The starting design is an 82-residue minibinder that lays one of its strands alongside a strand of its target, a NusG-like N-terminal domain-containing protein from Eubacteriales. All complexes shown are modeled, and the binding outcomes are predicted from them rather than measured.

Target sequence: MWYVIQTRTGDEEKLVGLIEKMISKKHYKECFCMNRECARKTEKGYETFLRPLFPAYIFVVTDSPRQMYLELKRVPKLTKLLSDEEDTFFCVSKEEEIFLKNVQNQEHIVRRSLVEVDEEGTIVSADGAVGVYLRHVVRQRLRKRYVCVEQEFLGEKRKIYLGIKLKEDREAN

Starting design: MESVLNPRTIRRLGLRPSEVARLRRQARSPKGREAEEAIRRALSVEVRVSRDRSGRRRRLQIFVTLRENGKSVAFNFPFSLN

Predicted starting complex, target first:
């Protein structure tokens, strides 16, 4: 089953790294941060970088969520990274799991979508994650090369940012 | 896109007679014919009324998912209502 652990924004990779270092793999199959591919414009073209798709959340695949939680709580270094504000282990629904598996790659990255726009700036075609969510786009920032979609995740509607590229974009080294 | 201008869809979306007439003219345009071909080939179709990016004008959007070269691609055909 897929679960998420809440941490603080910016601590996602640190928590994953500490879990991998300090928690026996007998308690979990995978632990990862799901990332989205972002782009910024430079003099030589668009330069890519990664950001968490869901800030403050990391993913754990385990058959033993209670035991995994207990192991996390036994390590003070890990406990300091867990959010104080709520129970930290949330089950990802089957529908959410299927969707995330369909948009991510083997490295748990949601790559930028190739989109086409008309003269008025309306997105008229898209592949990848933006294609899947095209009818759920609530805002677009074409100059900054991203869109915002609304999607239910963990029982709440959330704004999710997805990277885009246009056919004319030049890629930086 | 003529195929989406059926009485059930017109009622569901609340389209006025003048808007329907405008859409039927657009259905005969090159863009309207392209949309109809895409609808014929579609894996899925969704139609909705929205506002344009300025918020001042209403439009009909036809979202079509197609298989193209072994992968799925989504298209959006916007048509003005006013």
């Amino acid at each position: 089953m897929w679960y998420v652990i809440q941490t603080r924004t910016g601590d996602e990779e640190k928590l994953v790294g500490l879990i991998e270092k300090m928690i026996s793999k007998k308690h979990y199959k995978e632990c990862f941060c799901m990332n989205r591919e972002c782009a910024r414009k430079t003099e030589k073209g668009y330069e890519t970088f990664l950001r968490p798709l869901f800030p403050a959340y990391i993913f754990v695949v385990t058959d033993s969520p209670r035991q995994m939680y207990l192991e996390l709580k036994r390590v003070p270094k890990l406990t300091k990274l867990l959010s104080d504000e709520e129970d930290t282990f949330f089950c990802v629904s089957k529908e959410e799991e299927i969707f995330l598996k369909n948009v991510q790659n083997q490295e748990h990255i949601v790559r930028r979508s190739l989109v086409e726009v008309d003269e008025e700036g309306t997105i008229v075609s898209a592949d990848g994650a933006v294609g899947v969510y095209l009818r759920h786009v609530v805002r677009q920032r074409l100059r900054k090369r991203y869109v915002c979609v609304e999607q239910e995740f963990l029982g709440e509607k959330r704004k999710i940012y997805l990277g885009i590229k246009l056919k004319e974009d030049r890629e930086a080294n | 896109m003529e195929s989406v201008l059926n009485p059930r869809t017109i009622r569901r979306l609340g389209l006025r007679p003048s808007e329907v007439a405008r859409l039927r003219r657009q259905a005969r345009s090159p863009k309207g014919r392209e949309a109809e071909e895409a609808i014929r080939r579609a894996l899925s179709v969704e139609v909705r009324v929205s506002r344009d990016r300025s918020g001042r004008r209403r439009r009909l959007q036809i979202f079509v998912t197609l298989r193209e070269n072994g992968k799925s691609v989504a298209f959006n055909f916007p048509f003005s209502l006013n």

On the binder's third strand, Ala74 and Asn76 form backbone hydrogen bonds with target Ala126 and Val124, while Phe75 rests against target Ser125. Binder Glu46 and Arg48, on the first strand, and Phe63, on the second, gather around Arg135 in a target helix. Binder Arg57 forms a salt bridge with Glu120 in a target loop, and binder Arg59 hydrogen-bonds to Thr122 in the same loop.

Each design mutates the working design, meaning the best one so far.

## Design 1: R59Y

What happens when tyrosine replaces Arg59 on the binder's second strand?

R59Y is expected to be a much weaker binder and is dropped. The arginine hydrogen-bonds to target Thr122, a bond that a rigid ring may be unable to reproduce. The variant cannot be placed reliably on the target, so that explanation is an inference.

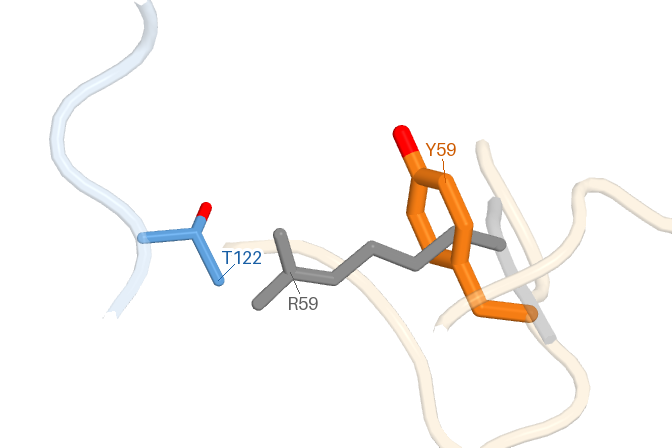
R59Y beside target Thr122, with the old side chain in gray, the new one in orange and target residues in blue. Only one of the repeated predictions is pictured each time, with dashes for its possible hydrogen bonds; some don't hold up in repeat predictions, and the text doesn't count them.

## Design 2: R48Q+A74I

How does the binder fare with glutamine at 48 and isoleucine at 74?

The calculation strongly disfavors R48Q+A74I, so the starting design stays. Binder Arg48 bonds to the backbone of target Arg135, and binder Ala74 nestles against target Gly131 and Leu134. Shortening one side chain or enlarging the other could be responsible, but no dependable complex emerges and the effects cannot be separated.

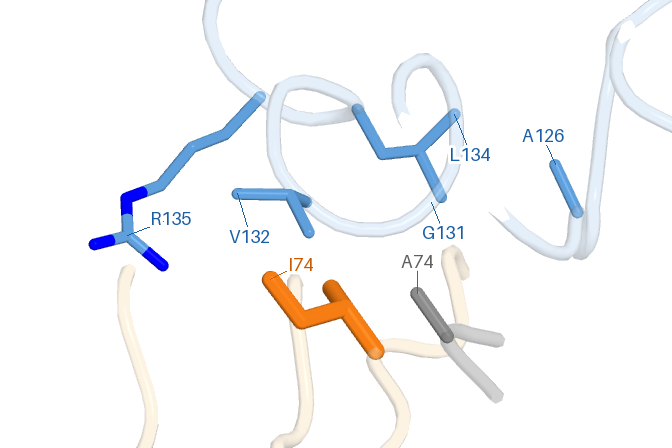
A74I with target Ala126, Gly131, Val132, Leu134 and Arg135.

## Design 3: S72F

What does phenylalanine do in place of Ser72 on the binder's third strand?

S72F is expected to be a stronger binder and becomes the working design. Serine only grazes target Asp127, whereas the ring lies against Gly131 and Val132 in the target helix. Covering this nonpolar patch probably accounts for the gain.

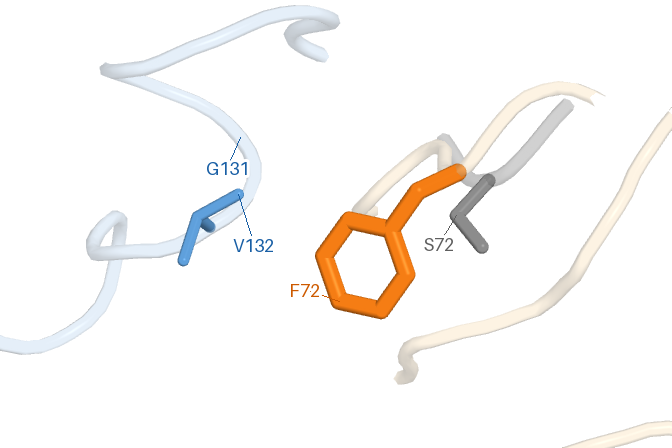
S72F beside target Gly131 and Val132.

## Design 4: R48Y

How does tyrosine compare with Arg48 on the binder's first strand?

R48Y is heavily disfavored and is set aside. Arginine lies along target Arg135 and donates a hydrogen bond to its backbone. Tyrosine may lack the flexibility to do both, though the model offers no trustworthy arrangement to check.

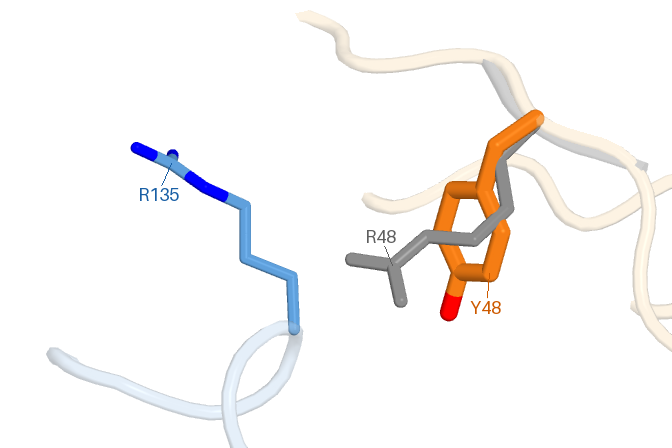
R48Y near target Arg135, with the variant laid onto the earlier design's pose.

## Design 5: N76M

What follows when methionine replaces Asn76 on the binder's third strand?

A weaker binder is expected from N76M, so asparagine stays. The backbone bond to target Val124 survives, but the packing against it and the hydrogen bond to the target Ile123 backbone disappear. Binder Arg59 also loses target Thr122, and binder Phe72 loses target Val132. Methionine has no side-chain hydrogen-bond donor, and the wider losses suggest that the amide helps align the interface.

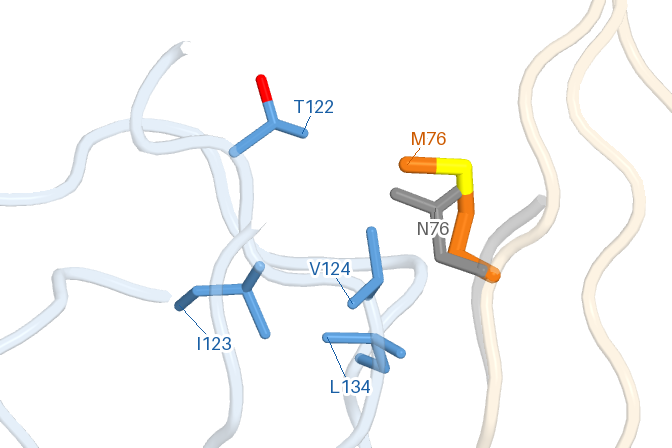
N76M with target Thr122, Ile123, Val124 and Leu134.

## Design 6: A74G

What is the effect of removing the methyl group from binder Ala74?

The calculation favors A74G, which joins S72F in the working design. Glycine gives up alanine's contacts with target Gly131 and Leu134 while keeping the backbone bond to target Ala126. The contacts alone do not explain the gain, although the strand may settle more comfortably without a side chain here.

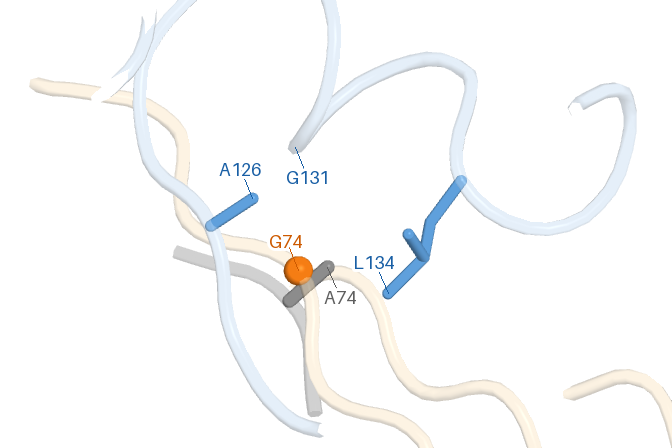
A74G with target Ala126, Gly131 and Leu134.

## Design 7: R53T+R59H

What if binder Arg53, in a loop, becomes threonine while Arg59 becomes histidine?

R53T+R59H is expected to bind more weakly and is not kept. In the working design, Arg53 hydrogen-bonds to the backbone of target Glu120, and Arg59 to target Thr122. Neither replacement maintains contact with the target. Both may be too short to reach, but their shares of the loss are unknown.

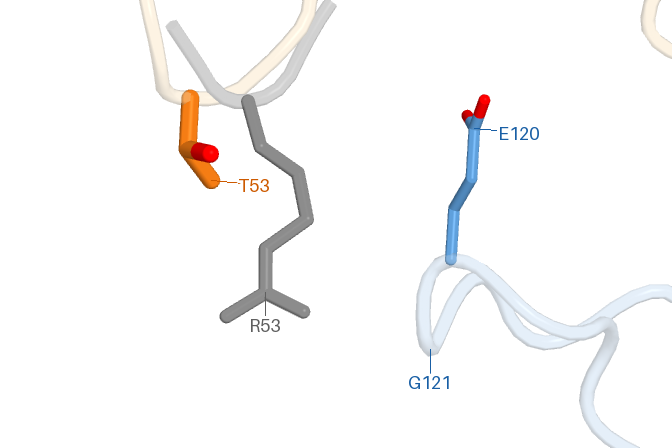
R53T near target Glu120 and Gly121.

## Design 8: R53S+F63E

How do serine at binder position 53 and glutamate at 63 fare together?

R53S+F63E is strongly disfavored, leaving the working design unchanged. It removes both the arginine that bonds to target Glu120 and the ring that covers target Leu134 and Arg135. A charge beside leucine could be costly, but with paired mutations and no reliable placement, the cause remains open.

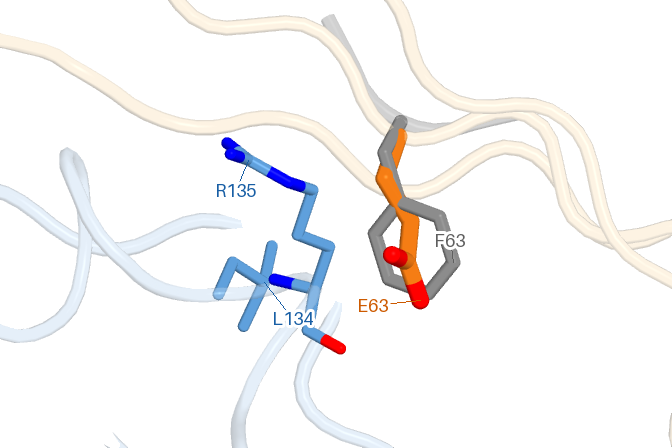
F63E beside target Leu134 and Arg135.

## Design 9: E46Y+F72I

What comes of putting tyrosine at binder position 46 and isoleucine at 72?

A stronger binder is expected from E46Y+F72I, and both mutations are carried forward. Tyr46 still leans on target Arg135, though without glutamate's salt bridge, and Ile72 takes over phenylalanine's contact with target Val132. Binder Arg48 stops packing against Arg135 but keeps its hydrogen bond. An aromatic ring can pair well with arginine, and isoleucine suits a nonpolar neighbor, so either mutation or both could supply the gain.

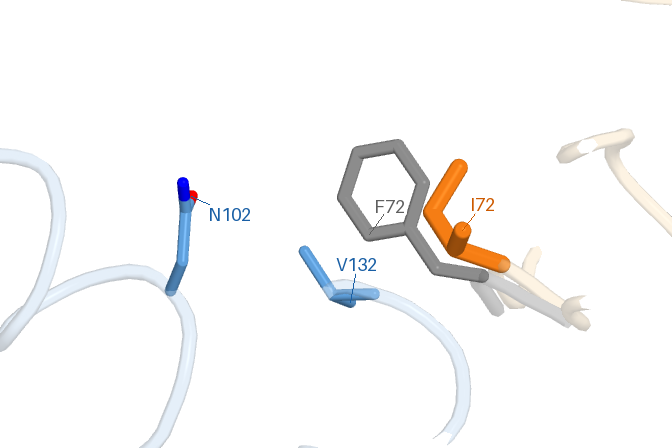
F72I with target Asn102 and Val132.

## Design 10: R48P

What happens with proline in place of binder Arg48?

R48P is expected to be a far weaker binder and is discarded. Proline cannot donate arginine's hydrogen bond to the target Arg135 backbone, and it may also distort the strand. As with the other designs that replace Arg48, the binder's placement is uncertain, which is consistent with that bond mattering.

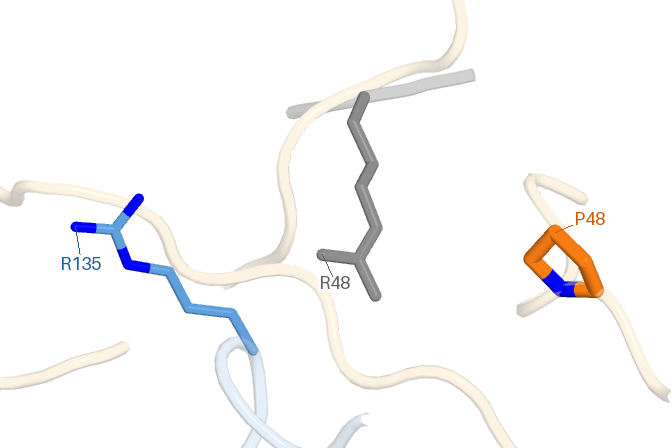
R48P near target Arg135, with the variant superimposed on the earlier design's pose.

## Design 11: Y46R

How does arginine compare with Tyr46 on the binder's first strand?

The calculation disfavors Y46R, and tyrosine remains. The new side chain still touches target Arg135, but brings a positive charge close to it. Repulsion is a likely cause, and one that neither glutamate nor tyrosine would face here.

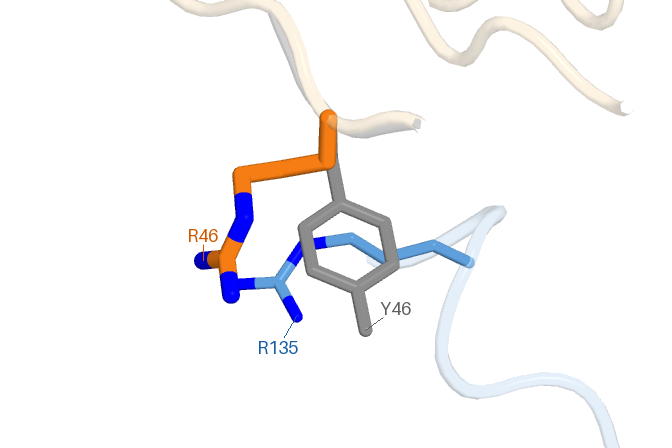
Y46R beside target Arg135.

## Design 12: R53N

What does asparagine do at binder loop position 53?

R53N is expected to bind about as well as the working design, which keeps Arg53. Asparagine preserves the hydrogen bond to the target Glu120 backbone and trades contact with target Gly121 for a hydrogen bond to target Thr122. The even exchange suggests that a positive charge is not essential here.

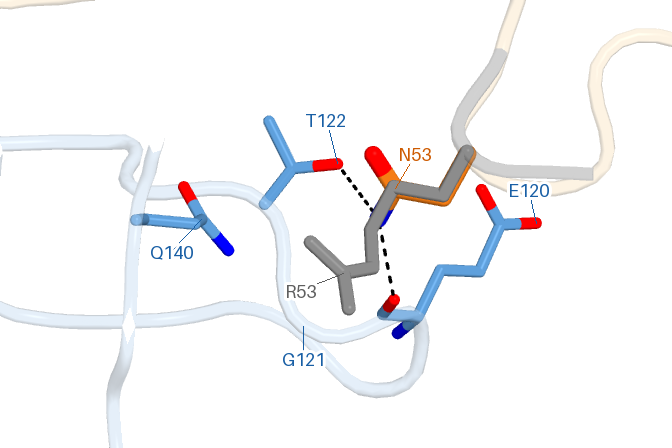
R53N with target Glu120, Gly121, Thr122 and Gln140.

## Design 13: G74F

What if binder Gly74 becomes phenylalanine?

G74F is disfavored by the calculation, so glycine stays. The backbone bond to target Ala126 holds, and the ring reaches target Gly131 and Val132. However, binder Ile72 loses Val132, and binder Arg53 loses target Gly121. The ring appears to win its contacts by displacing existing ones.

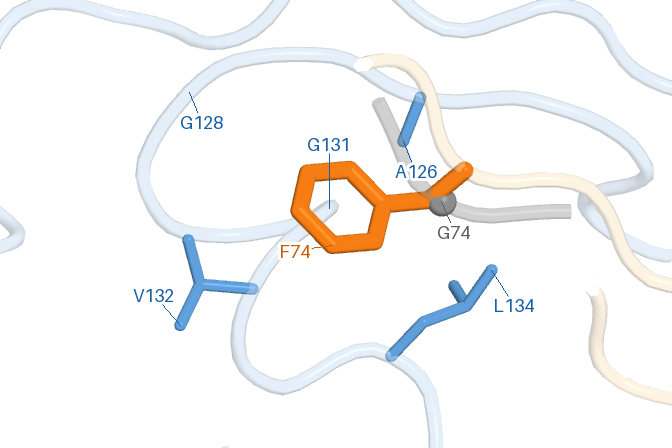
G74F with target Ala126, Gly128, Gly131, Val132 and Leu134.

## Design 14: N76E

How does glutamate fare in place of binder Asn76?

A much weaker binder is expected, and N76E is not adopted. Like methionine, glutamate keeps only the backbone bond to target Val124. Binder Arg59 again parts from target Thr122, and binder Arg53 from target Gly121. A carboxylate cannot donate a hydrogen bond to the target Ile123 backbone, and its charge near a carbonyl oxygen may explain the larger penalty.

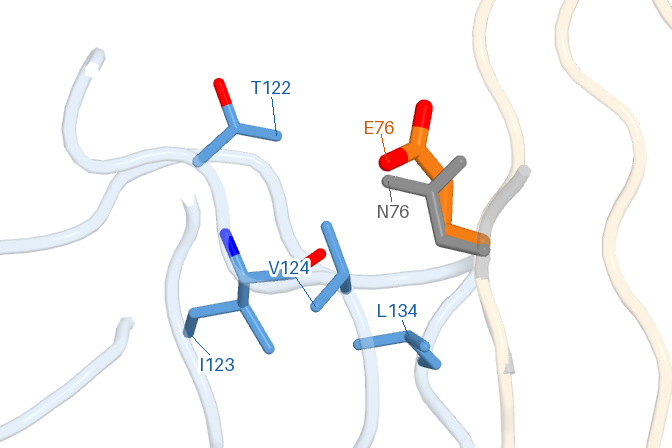
N76E with target Thr122, Ile123, Val124 and Leu134.

## Design 15: G74E

What follows when glutamate replaces binder Gly74?

The calculation strongly disfavors G74E, and it is left out. Glutamate lies against target Leu134 and Arg135, hydrogen-bonds to their backbones and forms a salt bridge with Arg135. Binder Arg59 also gains a salt bridge with target Glu120, and binder Pro78 meets target Thr122.

Yet the backbone bond to target Ala126 is gone, as are the contacts of binder Arg53 with target Glu120 and Gly121 and of binder Ile72 with target Val132. The binder seems to shift, with the new contacts failing to repay the disturbed strand pairing.

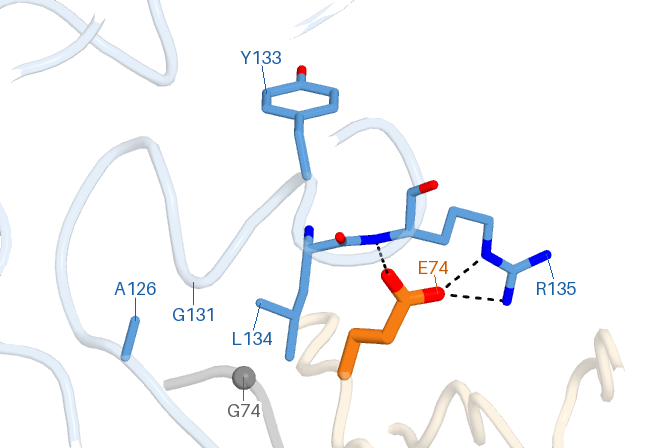
G74E with target Ala126, Gly131, Tyr133, Leu134 and Arg135.

## The final design

The best overall is design 9, which carries E46Y+S72I+A74G relative to the start. It is expected to be a much stronger binder than the starting design, and its interface is modeled with confidence.

Final sequence: MESVLNPRTIRRLGLRPSEVARLRRQARSPKGREAEEAIRRALSVYVRVSRDRSGRRRRLQIFVTLRENGKIVGFNFPFSLN

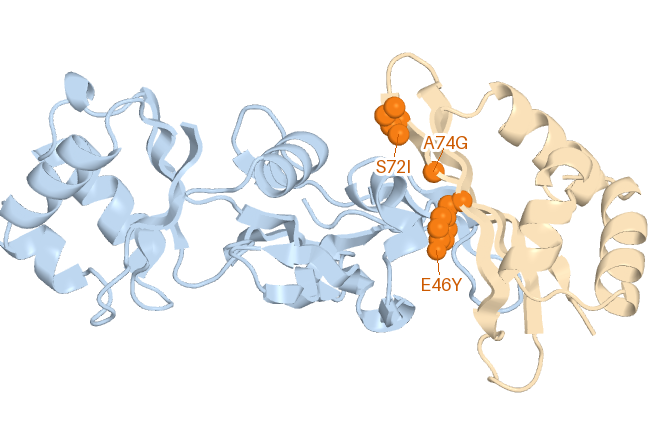
The whole final complex, with the target in pale blue, the binder in pale orange and side chains that differ from the start as orange spheres.

## What this target wants

The predictions favor backbone pairing of binder positions 74 and 76 with target Ala126 and Val124, with binder Phe75 against target Ser125. Of the residues tried, glycine does best at 74 and asparagine, which also bonds to target Ile123, at 76.

At the target helix, they favor a nonpolar side chain at binder position 72 against Val132. Target Arg135 is best served by binder Arg48 bonding to its backbone, with the rings of Tyr46 and Phe63 alongside, though Phe63 is never tested alone. The target loop from Glu120 to Thr122 appears to suit hydrogen-bond donors: arginine at binder position 59, and arginine or asparagine at 53.

The calculation disfavors bulk or negative charge at 74, loss of the amide at 76, positive charge at 46, and the tested replacements of Arg48 and Arg59. It also disfavors extra contacts that come at the expense of the strand pairing or the packing beside it.